The target is SarZ, an HTH-type transcriptional regulator from Bacillota.

Target sequence: MNITDFKFAILEYTRKINENINKLFNPIFAEYGLTMLQGRILMELFHFGILSIGNLAESINVAGANASAMCKKLENMGYLNRARDKADERVVQVDLTDRGREILLQINEKMNELISRELYKEGEESFREIIRGMEKLNDILERIVSCNQ

Starting minibinder: DSVSAFLAALAVVVALEIFLDDDDDDDDDDDSDSDPRTALFFTLFFLKLNSKDGGEIDEFLKKVR

A model of the two together, with the target as the first chain:
Amino acid sequence: MNITDFKFAILEYTRKINENINKLFNPIFAEYGLTMLQGRILMELFHFGILSIGNLAESINVAGANASAMCKKLENMGYLNRARDKADERVVQVDLTDRGREILLQINEKMNELISRELYKEGEESFREIIRGMEKLNDILERIVSCNQ
Amino acid sequence: DSVSAFLAALAVVVALEIFLDDDDDDDDDDDSDSDPRTALFFTLFFLKLNSKDGGEIDEFLKKVR
């Protein structure tokens, strides 16, 4: 196999898989009236707890005004609350509501059902093929490391 | 179980995209829905929710931020 062809194949499939992940998640979030970035805001709050609008803006790489507008919309939907920080009233803190937590768990259940159904059809052989590829790559790397010592 | 294994495989691939994405001139401007950091965060988040061992995943979620 040509090394150049292998490199381009890796880059191409990496890009394709990333696009297909978005195509997987986008419709599921859309059922709850959420864009991908709105979903990410809820997920960050679920995992990290209370965050400022500034923290969210930096994390999702948007302007602060954009993050503020998205949080306002999500608050109107009942998924999060906004409140001024007690220690610094210039800071707006954002916290997930029980309803926001609940819809993320529902989204997880729907994603799990979708993936499980297709994986059931696929069987375990596909996972073994993926692992064999990773093992081969690691074996090559280990040999290179050994030669350098 | 098989869902978490699948999500783990996806997470590895998407993490590669973050480091291999060298055409920054067009993906930073107008394509937030193809942002590999967001796709990785989603994948890791659901991997955590579907895994009994979430400790290592917490560290990856912090790094993706």

Every effect on binding described here comes from computation on modelled structures, and none from experiment.

What happens when the binder takes E17D, L61Q and K62R? Predicted binding is weaker, so the starting design remains the reference, the best so far. E17 originally rests against target T14 and N18, L61 against H47, and K62 against F48. The mutant cannot be placed reliably, leaving the cause unclear.

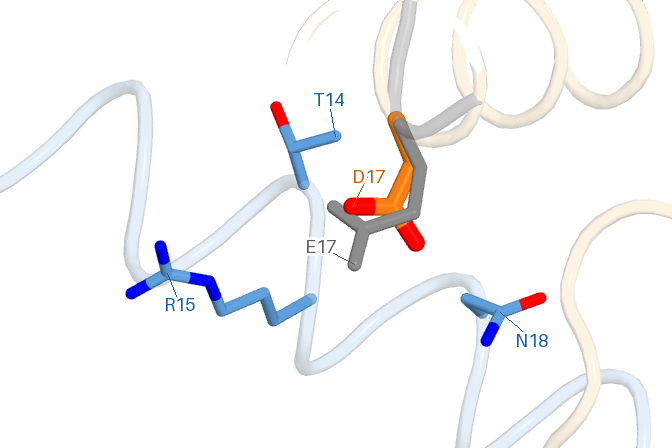
E17D beside target T14, R15 and N18, with the old side chain gray, the new one orange and target residues blue. Dashes in these pictures mark polar contacts in a single prediction; the discussion ignores those that don't recur across predictions.

How does a mutant with L20D, S34T and F45L compare? It ranks lower and is dropped. Binder D20 trades hydrophobic contact with target L11 for a salt bridge to R15, and T34 reaches N22. L45 keeps target M43 and F46 and adds H47. These gains may not repay the loss of a leucine and an aromatic ring.

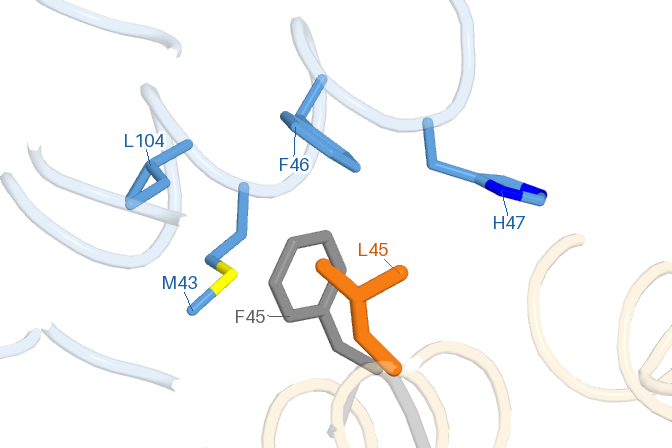
F45L with target M43, F46, H47 and L104.

What do L20M, T43S and N50Q do together? They are predicted to diminish binding and are not kept. In the reference, binder L20 contacts target L11, T43 grazes I21 and F25, and N50 hydrogen-bonds to N108 and N112. A longer amide might misalign those bonds, but the mutant's position is too uncertain to tell.

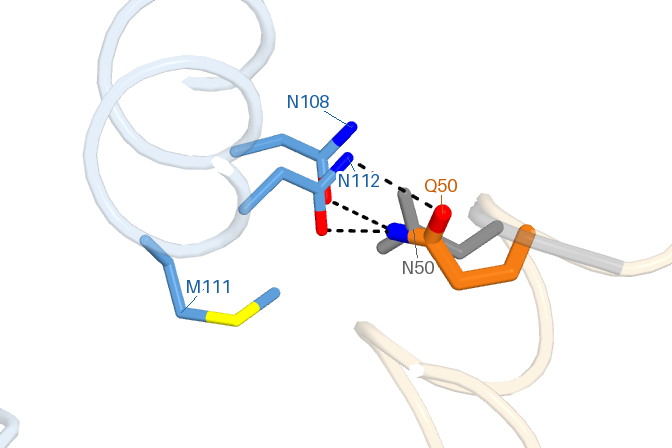
N50Q near target N108, M111 and N112.

Where do V3M, L20T and L61A leave the design? It comes out behind in the prediction, and the reference stands. Binder V3 sits against target N112, I115 and S116, while the two leucines cover L11 and H47. Shrinking both may sacrifice hydrophobic contact, though no dependable model of the complex emerges.

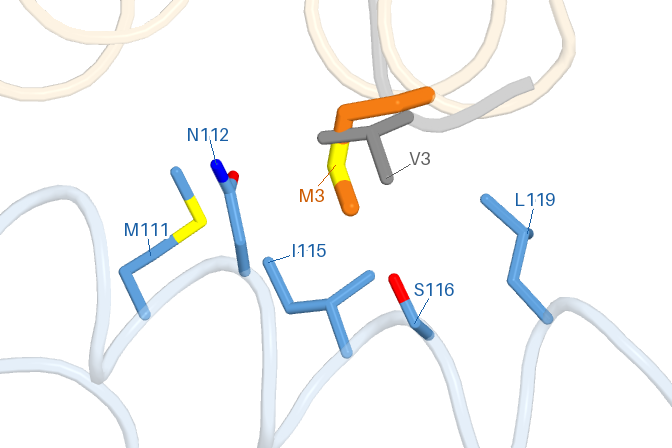
V3M near target N112, I115, S116 and L119.

What follows from F42Y, F46H and L49S in the binder's second helix? Predicted binding is reduced, and the changes are discarded. Both phenylalanines lie on target F25, F29 and M43, and L49 meets target F46 and N108. Added polarity plausibly suits this oily surface poorly, but the mutant has no trustworthy placement to check.

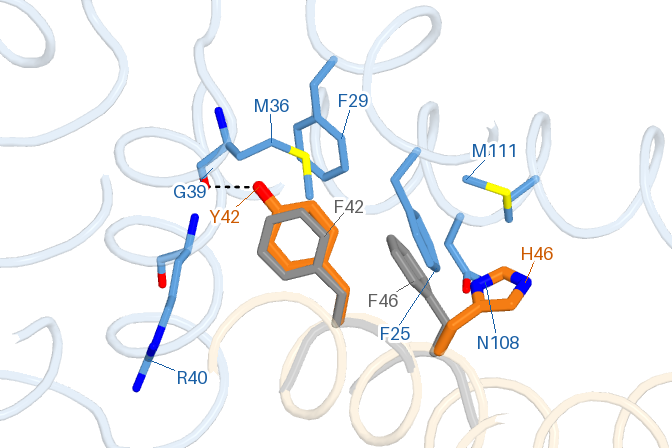
F42Y and F46H among target F25, F29, M36, R40, N108 and M111.

How do S2M, V3L and K62L fare? Predicted binding is about unchanged, so the reference stays. Binder M2 makes fuller contact with target L119 and F127, L3 exchanges S116 for L119, and L62 still meets F48. Elsewhere, binder L7 loses target M111 and binder F46 loses F29, perhaps offsetting the gains.

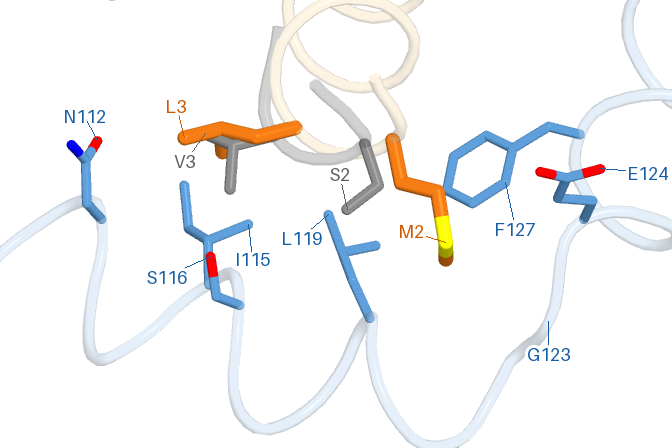
V3L and S2M with target N112, I115, S116, L119 and F127.

What is the effect of L7Y with D21R? Predicted binding is stronger, and this mutant becomes the reference. In the first helix, binder Y7 leans on target I115, whereas leucine touched M111. Position 21 has no lasting target contact either way. The ring may suit this hydrophobic patch, but the charge reversal could also matter.

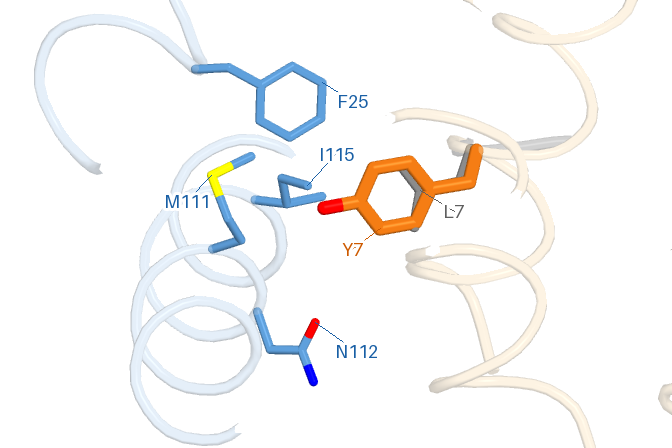
L7Y with target F25, M111, N112 and I115.

What about F45V and F46V? Predicted binding is far weaker, and both are rejected. Binder position 45 keeps target M43 but loses target F46. Binder position 46, which spanned F25, F29, M43, I107 and N108, retains only F25. Valines seem too short to fill this surface, and new hydrogen bonds elsewhere do not compensate.

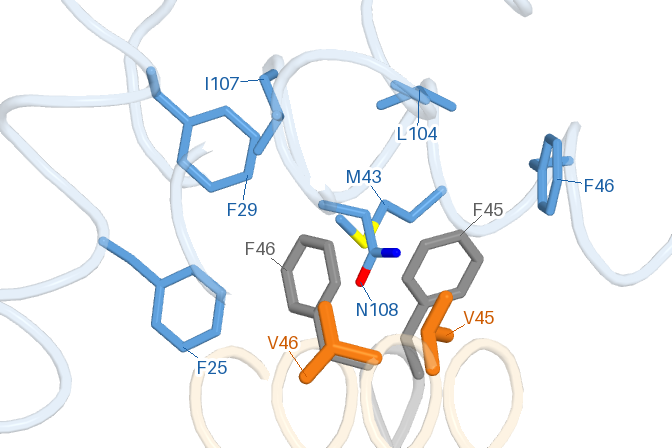
F46V and F45V facing target F25, F29, M43, F46, I107 and N108.

How does the design respond to E17Q, F42S and V64L? It ranks about level, leaving the reference in place. Binder Q17 preserves contact with target T14 and N18. S42 keeps F25 and M43 but gives up F29, M36, G39 and R40, while L64 gains a backbone hydrogen bond to R40. The ring at 42 appears dispensable, at least in this combination.

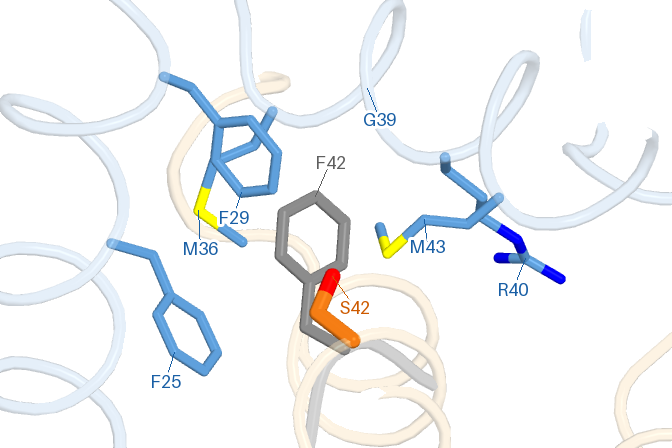
F42S with target F25, F29, M36, R40 and M43.

What comes of S34A, F42I and G54T? The mutant comes out ahead in the prediction and is the new reference. Binder I42 holds target F25, F29, M36 and M43 while releasing G39 and R40, and nearby T38 gains M36 and L37. A34 only brushes N22, and T54 has no steady partner. A smaller hydrophobe may let the helix settle better, though no change is tested alone.

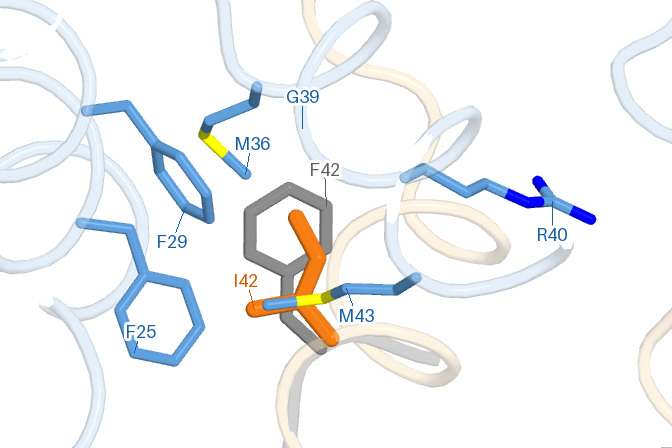
F42I with target F25, F29, M36, R40 and M43.

Do T43F, F46L and L61I alter the ranking? The mutant ranks lower and is set aside. Binder F43 gains contact with target I21 and F25, and I61 adds F48. However, L46 keeps only N108, losing F25, M43, I107 and M111. That lost reach is the likeliest cost.

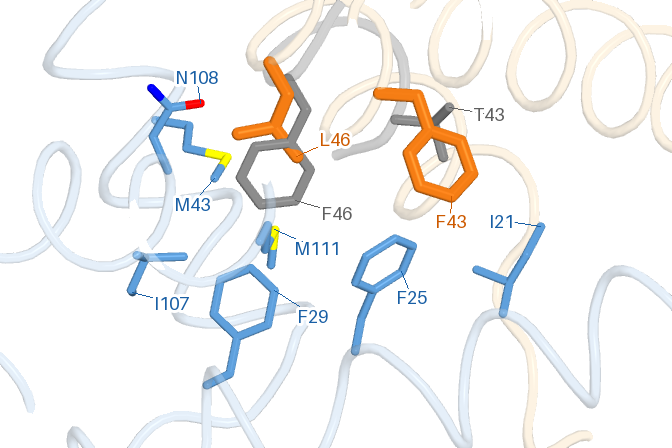
F46L and T43F with target I21, F25, M43, I107, N108 and M111.

What does pairing F6Y with V64E do? Predicted binding is reduced, so neither is retained. Binder Y6 touches target I115, L119 and F127 just as phenylalanine did, and E64 gains a backbone hydrogen bond to R40. The contacts do not explain the decline, though a hydroxyl among nonpolar neighbours could be costly.

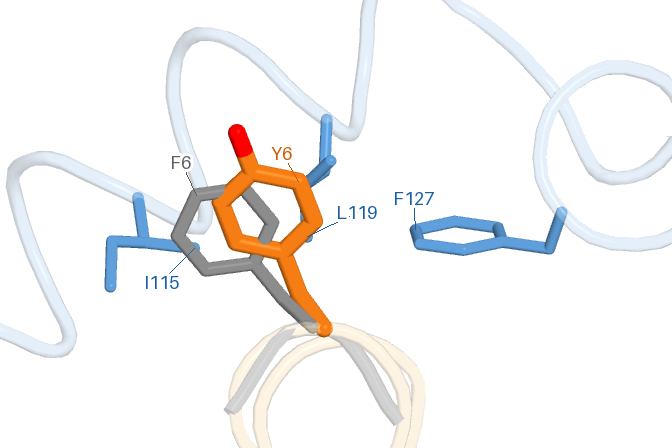
F6Y with target I115, L119 and F127.

How do F41K and D58N perform? The pair is predicted to diminish binding sharply and is dropped. Binder F41 lay across target R40, M43, E44 and F48, but lysine retains only R40, a like charge. N58 loses target H47, as do binder K48 and L61. Removing the ring probably loosens this region, although D58N may share the blame.

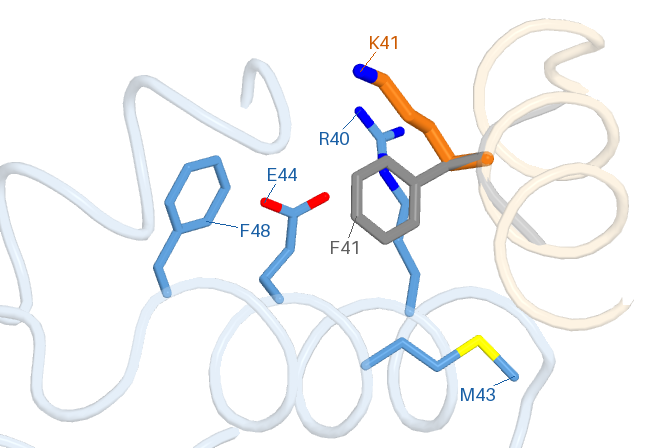
F41K with target R40, M43, E44 and F48.

What results from V14A, F46M and K62D? Predicted binding is essentially unchanged, and the reference holds. Binder M46 loses target M43 but keeps F25, I107, N108 and M111, suggesting that a long, flexible hydrophobe can replace much of the ring. A14, like valine, hardly meets the target, and D62 hydrogen-bonds to H47.

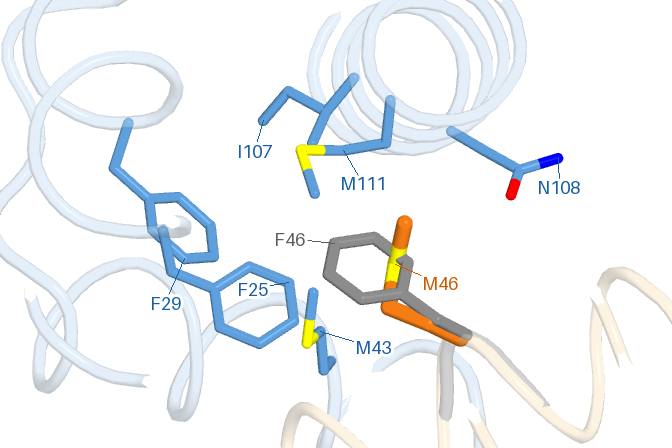
F46M with target F25, M43, I107, N108 and M111.

Where does a mutant with A9L, D27E and A39L land? Predicted binding is improved, making it the reference. Binder L9 reaches target I130, where alanine had no steady contact, and L39 turns glancing contacts with I21, N22 and F25 into close ones. Loop residue E27 stays unengaged, while A34 gains a backbone hydrogen bond to N22. The leucines probably fill space the alanines left empty.

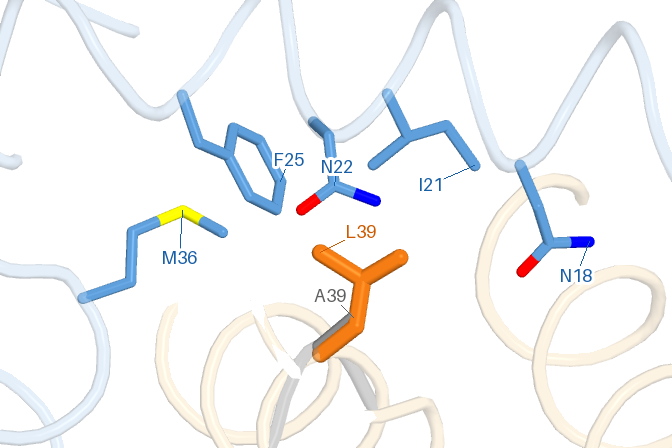
A39L with target N18, I21, N22, F25 and M36.

What happens with V3I and L49K? The mutant ranks about the same and is not adopted. Binder I3 shifts from target S116 to N112, and K49 keeps N108 but loses target F46. Binder Y7 swaps contact with F25 for a hydrogen bond to N112. These exchanges appear to balance.

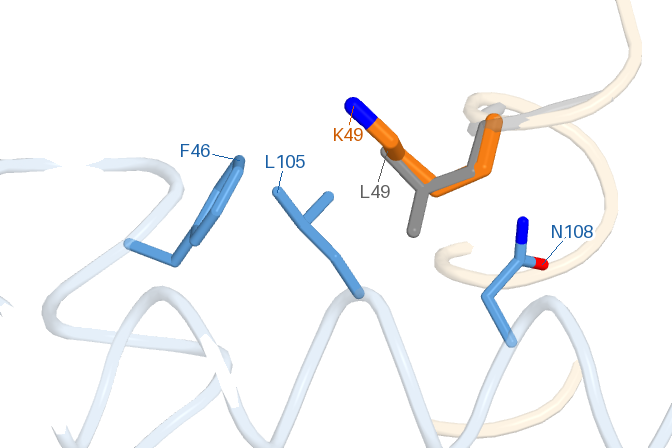
L49K with target F46, L105 and N108.

The best design carries L7Y, A9L, D21R, D27E, S34A, A39L, F42I and G54T. Its interface is confidently modelled, and its predicted binding is far stronger than the starting design's.

Final sequence: DSVSAFYALLAVVVALEIFLRDDDDDEDDDDSDADPRTLLFITLFFLKLNSKDTGEIDEFLKKVR

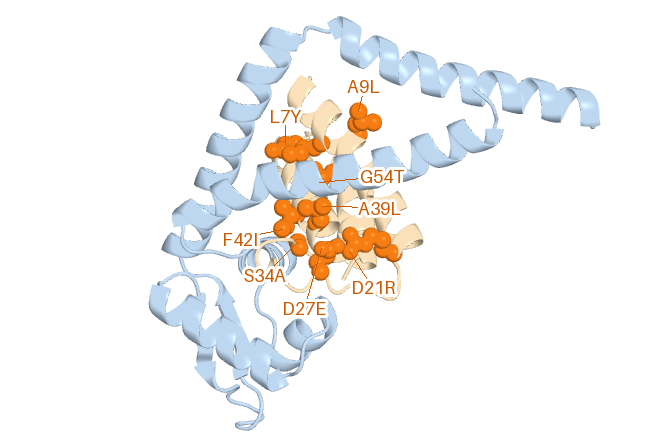
The final complex, with the target pale blue, the binder pale orange and the changed side chains as orange spheres.

The predictions favor broad hydrophobic coverage by the binder's second helix: phenylalanine at 41 across target R40, M43, E44 and F48, phenylalanine at 45 against target M43 and F46, and phenylalanine or methionine at 46 spanning F25, I107 and M111. Isoleucine at 42 and leucine at 39 complete the patch around target F25. In the first helix, they favor F6 and Y7 near target I115, L9 against I130 and L20 against L11. The best model also keeps polar links from binder T38 to R40, K48 to H47, N50 to N108 and N112, and R65 to E44.

The predictions argue against short or polar side chains at binder 46, valine or leucine at 45, lysine at 41, and the replacements tried for L20 and L61. Because every mutant combines changes, each of these preferences is an inference.